Engineer: The target is a Rubicon Homology domain-containing protein from Clupeocephala, possibly just one domain of it: MATVQRFRQRLRLLGDYLLTCRSGIRKKVEARLKQRTYLLESSDLYSVLDFRQIADSQYESFLQSLIQFSCKHVHHCDLCTQRGFICQICHVDDIIFPFQFDTTSRCMACKTVFHSSCKAQSVACPRCERLQRYKERDLLE

The starting design is a 66-residue minibinder: SLSPAEFDAKVRVLPLRAIDVLRAARPGIPPVREHRPMRVEIVEEKDGVYLYVRAGGYLYVFFEPN

A model of the two together, with the target as the first chain:
């Protein structure tokens, strides 16, 4: 169940991109999922169909296939990549996303996204520190 | 406290493979459609995983052993 929960969380984040994208991908996703679009809207909603796939040991491969389909779109869509992130530690021109659980991590406070390797070299979120310094300067002035 | 029959009618512990019990017609309990999303709480214990599902005014507990 831990792997299932991780995949469902990933799909929920992908839903933020797929369900709001103006490229027409929403219609393709809804046609593929039919009455199961709740998979992209929440990570804790399950139907009887989901539980059958879990009981039949088919659910993880189903979720992974849907994740792969969704990631392929988001990484190659100009509209989705405009909503990606630039790592604020290395500043490399590499568009990253919060659903890339193996290679990125997210600041819990400001919600920006870093490469996991870059964040491992840093104790604090540099974006939060920059924002706090600006706030402190404004208050003193 | 609830009698055994009242406990079974309101709170049920079932194996996960019995999930289709939610679709069975029952007096006073509408069946859950196959694709209807339900909020599920997942609790991992030493003996397995418990899935808590509220449907039709009842709490169902589905258990999957380790």
């Amino acid at each position: 169940m831990a792997t299932v929960q991780r995949f469902r969380q990933r799909l929920r984040l992908l839903g933020d991109y797929l369900l709001t994208c103006r490229s027409g991908i929403r219609k393709k996703v809804e046609a593929r999922l039919k009455q199961r679009t709740y998979l992209l809207e929440s990570s804790d909603l399950y139907s009887v169909l989901d539980f059958r796939q879990i009981a039949d040991s088919q659910y993880e491969s189903f979720l992974q296939s849907l994740i792969q389909f969704s990631c392929k779109h988001v990484h190659h869509c100009d509209l989705c990549t405009q909503r990606g992130f630039i790592c604020q530690i290395c500043h490399v021109d590499d568009i990253i996303f919060p659903f890339q659980f193996d290679t990125t991590s997210r600041c819990m406070a400001c919600k920006t996204v870093f490469h996991s390797s870059c964040k491992a070299q840093s104790v604090a979120c540099p974006r939060c520190e920059r924002l706090q310094r600006y706030k402190e300067r404004d208050l003193l002035e | 406290s609830l009698s055994p029959a009242e406990f079974d009618a309101k709170v049920r512990v079932l194996p996960l493979r019995a999930i289709d019990v939610l679709r069975a017609a029952r007096p006073g309990i509408p069946p859950v459609r196959e694709h209807r999303p339900m909020r599920v709480e997942i609790v991992e214990e030493k003996d397995g995983v418990y899935l808590y599902v509220r449907a039709g005014g009842y709490l169902y507990v589905f258990f999957e052993p380790n």

What does the site look like?

Analyst: The target offers helical residues V48, L49, F51, R52 and I54, beside a loop running through D44 to S47. The binder's first helix lies against the helical part, while its residues 34 to 40 form backbone hydrogen bonds along the site. All structures and outcomes here come from computation, and none has been measured.

Engineer: Predict what the binder mutations D20F and V40T do to target engagement in the first round.

Analyst: Probably much weaker engagement, with no reliable pose. D20 forms a salt bridge with target R52, and V40 touches target Y46 and F51. Removing the charge or putting a hydroxyl against those rings could each be costly.

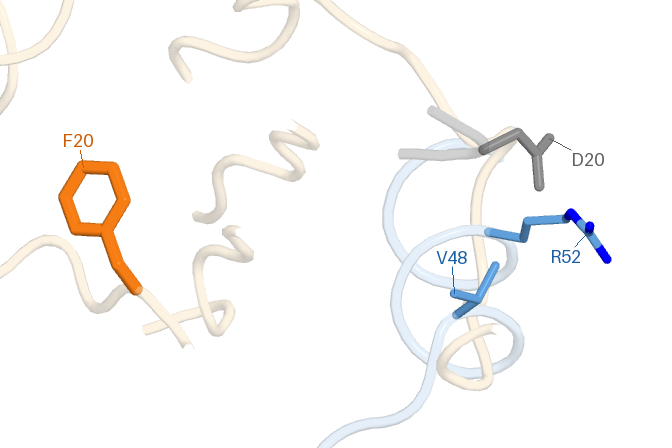
D20F laid onto the earlier pose near target V48 and R52, with the old side chain gray, the new one orange and target residues blue. In every panel, a dashed line is a polar contact in that particular model; the text follows the consensus of the predictions, so the two can differ.

Engineer: Do L16I and R33L render the binder less effective?

Analyst: No, it is predicted to be more effective, and this becomes the running best. In the first helix, I16 keeps leucine's contacts with target F51 and I54 and adds A55. Loop position 33 goes from no stable contact to grazing target V48. Either could help by adding nonpolar contact.

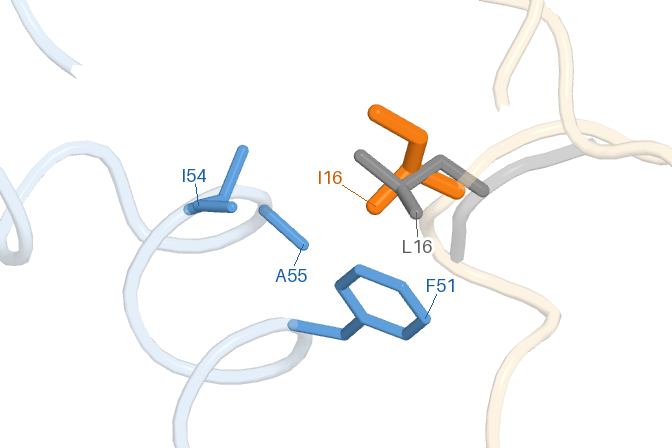
L16I beside target F51, I54 and A55.

Engineer: Is R36E with V61R a gain or a loss for binding?

Analyst: A predicted gain, so both carry forward. Loop position 36 only brushes target Y46 and S47 before and after, and position 61, in the third strand, has no lasting contact. Binder E34 gains a hydrogen bond to target S47 and binder L22 leaves V48, but the contacts offer no clear explanation.

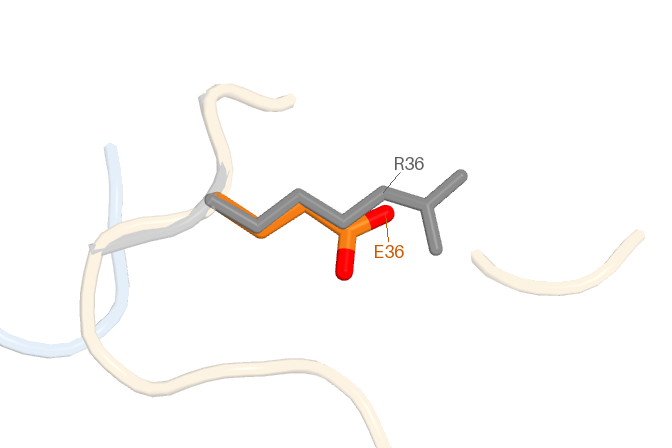
R36E, with no target residue close enough to draw.

Engineer: Does E34R weaken binding?

Analyst: Yes, severely, in the prediction, and the pose becomes uncertain. Loop residue E34 hydrogen-bonds to the backbone of target V48 and L49 and forms a salt bridge with R52. Arginine would put positive charge against positive charge, a likely cause.

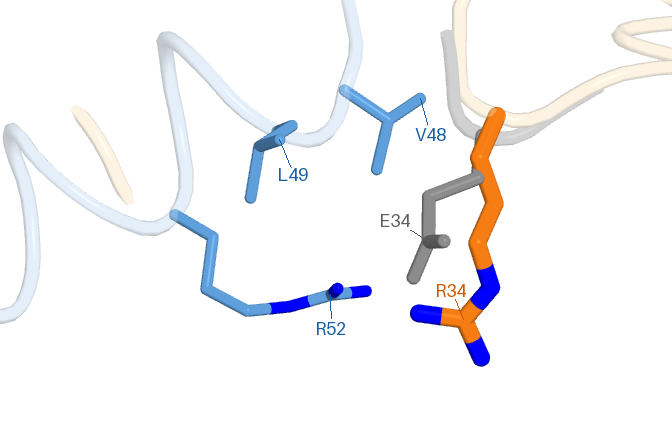
E34R beside target V48, L49 and R52.

Engineer: What do you predict for I19L with V49G?

Analyst: Probably far weaker engagement, without a dependable pose. Helix residue I19 rests against target V48 and F51, and binder V49 touches target M1. Leucine may fit differently, or glycine may destabilize the second strand; the two effects cannot be separated.

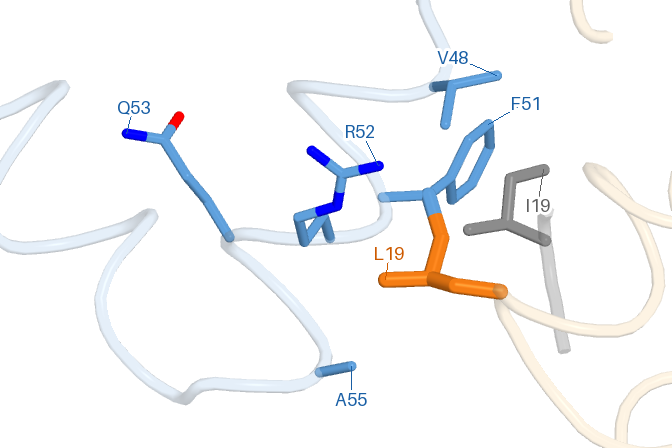
I19L among target V48, F51, R52, Q53 and A55.

Engineer: Do P37A and L51F make the binder less effective?

Analyst: Yes, much less by prediction, with no settled placement. P37 nestles against target Y38 and L45, and binder L51, in the second strand, meets target F51. Alanine may loosen the loop, or the larger ring may crowd the interface.

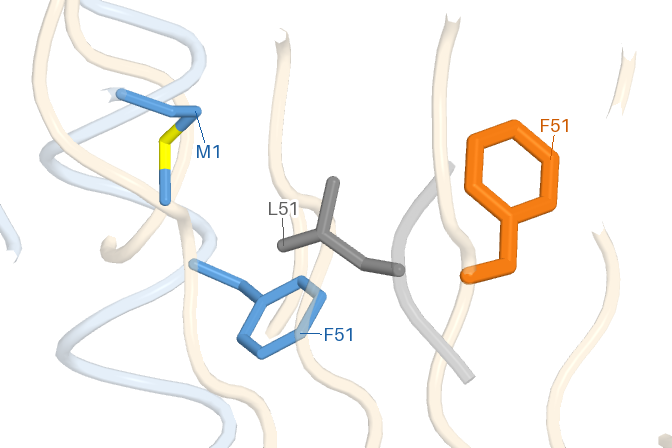
Binder L51F laid onto the earlier pose, near target M1 and F51.

Engineer: Is D20M with L51A a gain or a loss?

Analyst: Seemingly a large loss, as no trustworthy complex is predicted. Methionine cannot keep the salt bridge to target R52, and alanine may leave a gap beside target F51.

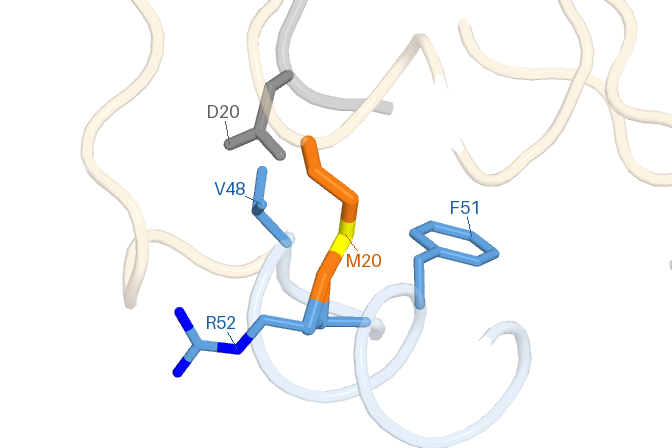
D20M near target V48, F51 and R52.

Engineer: Does D20L alone weaken binding?

Analyst: Yes, predicted binding drops sharply and the pose is again unreliable. This isolates position 20. All three nonpolar replacements accompany large losses, suggesting that at this stage the helix relies on an acid facing target R52.

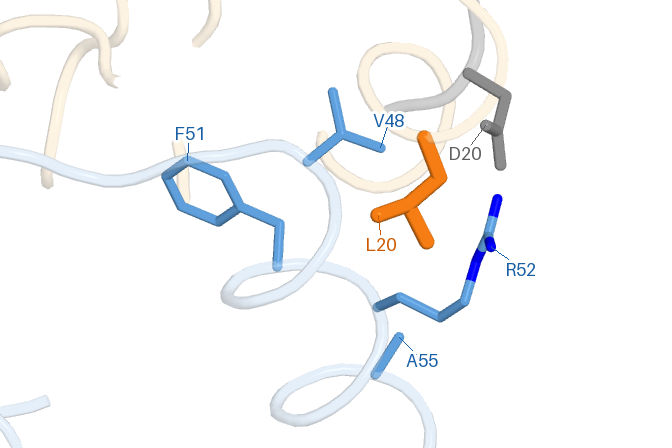
D20L near target V48, F51, R52 and A55.

Engineer: Predict the consequence of P15L.

Analyst: Probably stronger engagement, and it becomes the running best. P15 has no stable target contact, whereas L15 reaches target F51 and I54. Leucine plausibly covers that nonpolar patch and suits the helix better. Binder F7, D8 and V11 now engage target M1. Meanwhile I16 gives up F51 and I54, and D20 loses its salt bridge, so that bridge is evidently not needed in every arrangement.

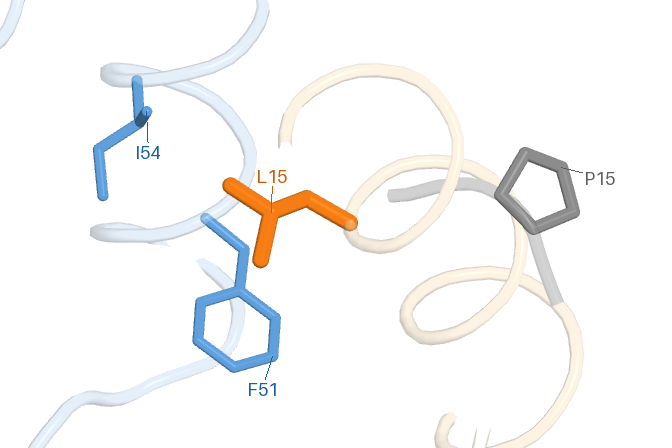
P15L beside target F51 and I54, with the old binder laid onto the new pose.

Engineer: Do V11Y and P37W render the binder less effective?

Analyst: Yes, far less in the model, which yields no convincing pose. V11 touches target M1, and P37 sits against target Y38 and L45. Either bulky ring could overfill its space.

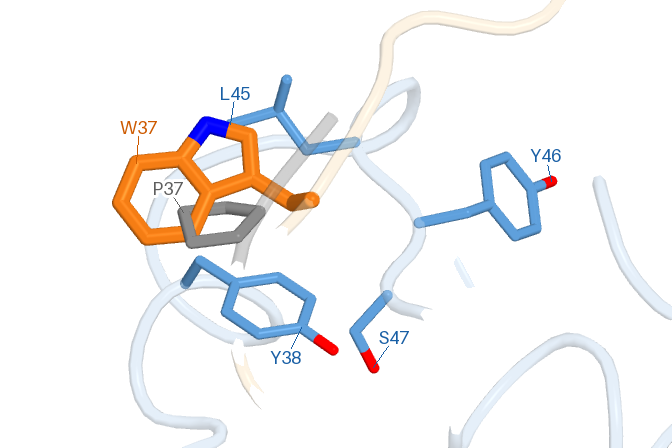
P37W near target Y38, L45, Y46 and S47.

Engineer: Is V11I a gain or a loss?

Analyst: Seemingly neither; the prediction is a wash, so the running best stands. Isoleucine meets target M1 as valine does. Binder D8 and I42 also pack against M1, with no evident benefit.

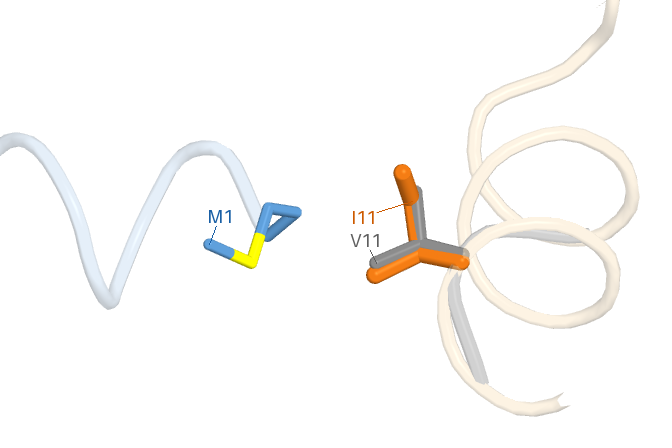
V11I beside target M1.

Engineer: Do L15F and R23T weaken binding?

Analyst: No, predicted binding looks unaffected, and neither is kept. F15 retains target F51 and I54 and adds M1. Further along the helix, T23 still touches target V48 and removes a positive charge near R52. Binder L22 loses V48, so small effects may cancel.

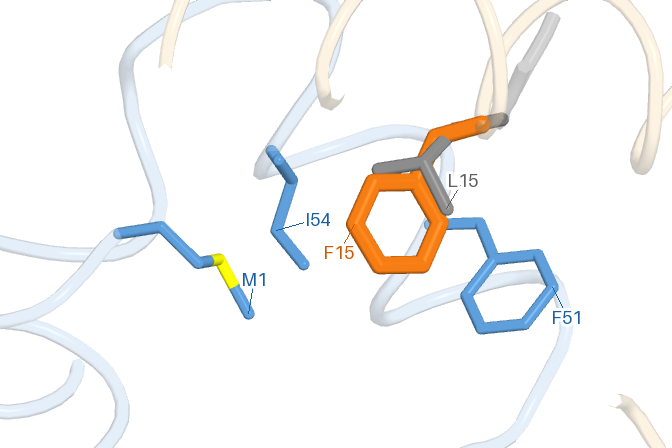
L15F beside target M1, F51 and I54.

Engineer: What do you expect from L15M with E34Y?

Analyst: Probably no change in engagement, and the running best stays. M15 covers the same target pair, F51 and I54. Y34 loses the R52 salt bridge and the S47 hydrogen bond, but keeps the backbone bonds to target V48 and L49 and lies against both. So the acid appears dispensable here, and arginine's earlier trouble may have been repulsion.

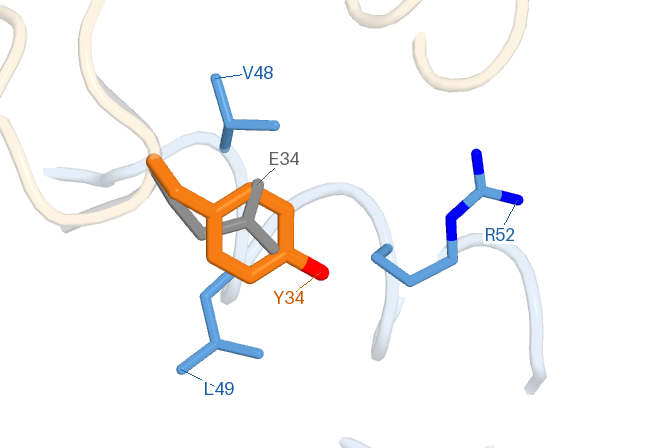
E34Y beside target V48, L49 and R52.

Engineer: Do D8E and L22I make the binder less effective?

Analyst: No, it is predicted to be about equally effective; neither carries forward. E8 keeps the hydrogen bond to target M1's backbone and adds packing there. I22 loses leucine's contacts with target V48 and F51, which may be peripheral or offset by E8.

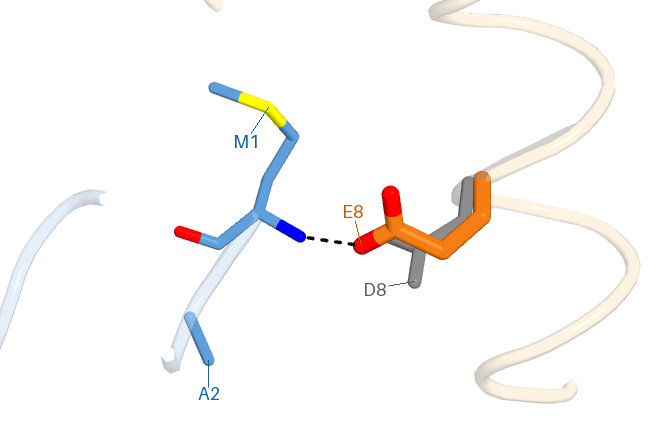
D8E near target M1 and A2.

Engineer: Is L15I with H35Y a gain or a loss?

Analyst: Neither, by prediction, so the running best holds. I15 still meets target F51 and I54. In the loop, Y35 loses histidine's hydrogen bond to target Q35, stays against Q35 and L49, and adds target R36, perhaps an even trade.

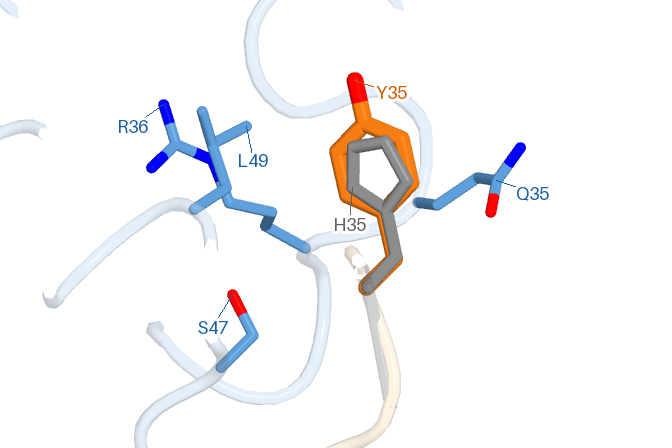
H35Y near target Q35, R36, S47 and L49.

Engineer: Do L15I and R39V weaken binding?

Analyst: No, modelled binding looks about the same, and they are not adopted. I15 again preserves its contacts. In the first strand, R39 lies against target D44 and L45 and forms a salt bridge with D44, while valine merely skims both. That bridge seems to contribute little.

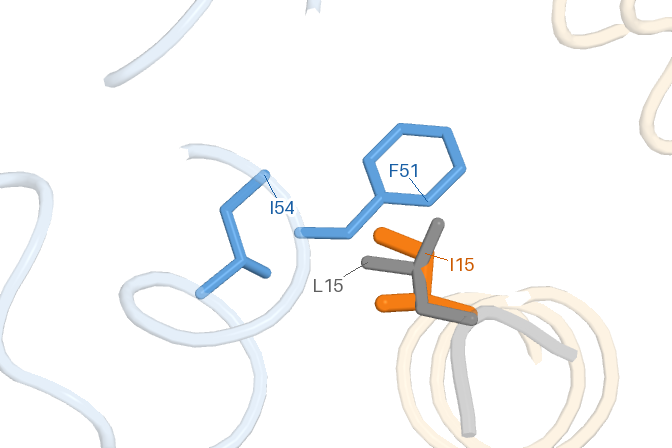
L15I beside target F51 and I54.

Engineer: Which design is best overall?

Analyst: The one carrying P15L, L16I, R33L, R36E and V61R, predicted to bind far better than the start, with a confidently modelled interface: SLSPAEFDAKVRVLLIRAIDVLRAARPGIPPVLEHEPMRVEIVEEKDGVYLYVRAGGYLYRFFEPN

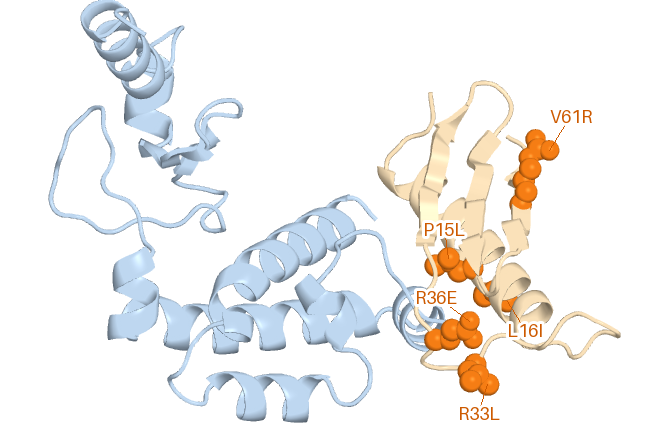
The final complex, target pale blue and binder pale orange, with side chains that differ from the start as orange spheres.

Engineer: What does this target want from a binder?

Analyst: The predictions favor nonpolar cover over target V48, F51 and I54, supplied by binder positions 15, 19, 38, 40 and 53. Leucine at 15 beats proline, and phenylalanine, methionine and isoleucine look comparable in the pairs tried. Valine or isoleucine at 11 suits target M1. Binder residues 34, 38 and 40 hold the site through backbone hydrogen bonds.

Near target R52, the predictions favor keeping D20, though its bridge is absent from the final model, and avoiding arginine at 34, where glutamate or tyrosine serves. Positions 8, 22, 23, 35 and 39 look more forgiving. It is prudent to keep binder I19, P37, V40, V49 and L51 and to avoid tyrosine at 11, although those large predicted losses all come from paired mutations and cannot be pinned on one residue.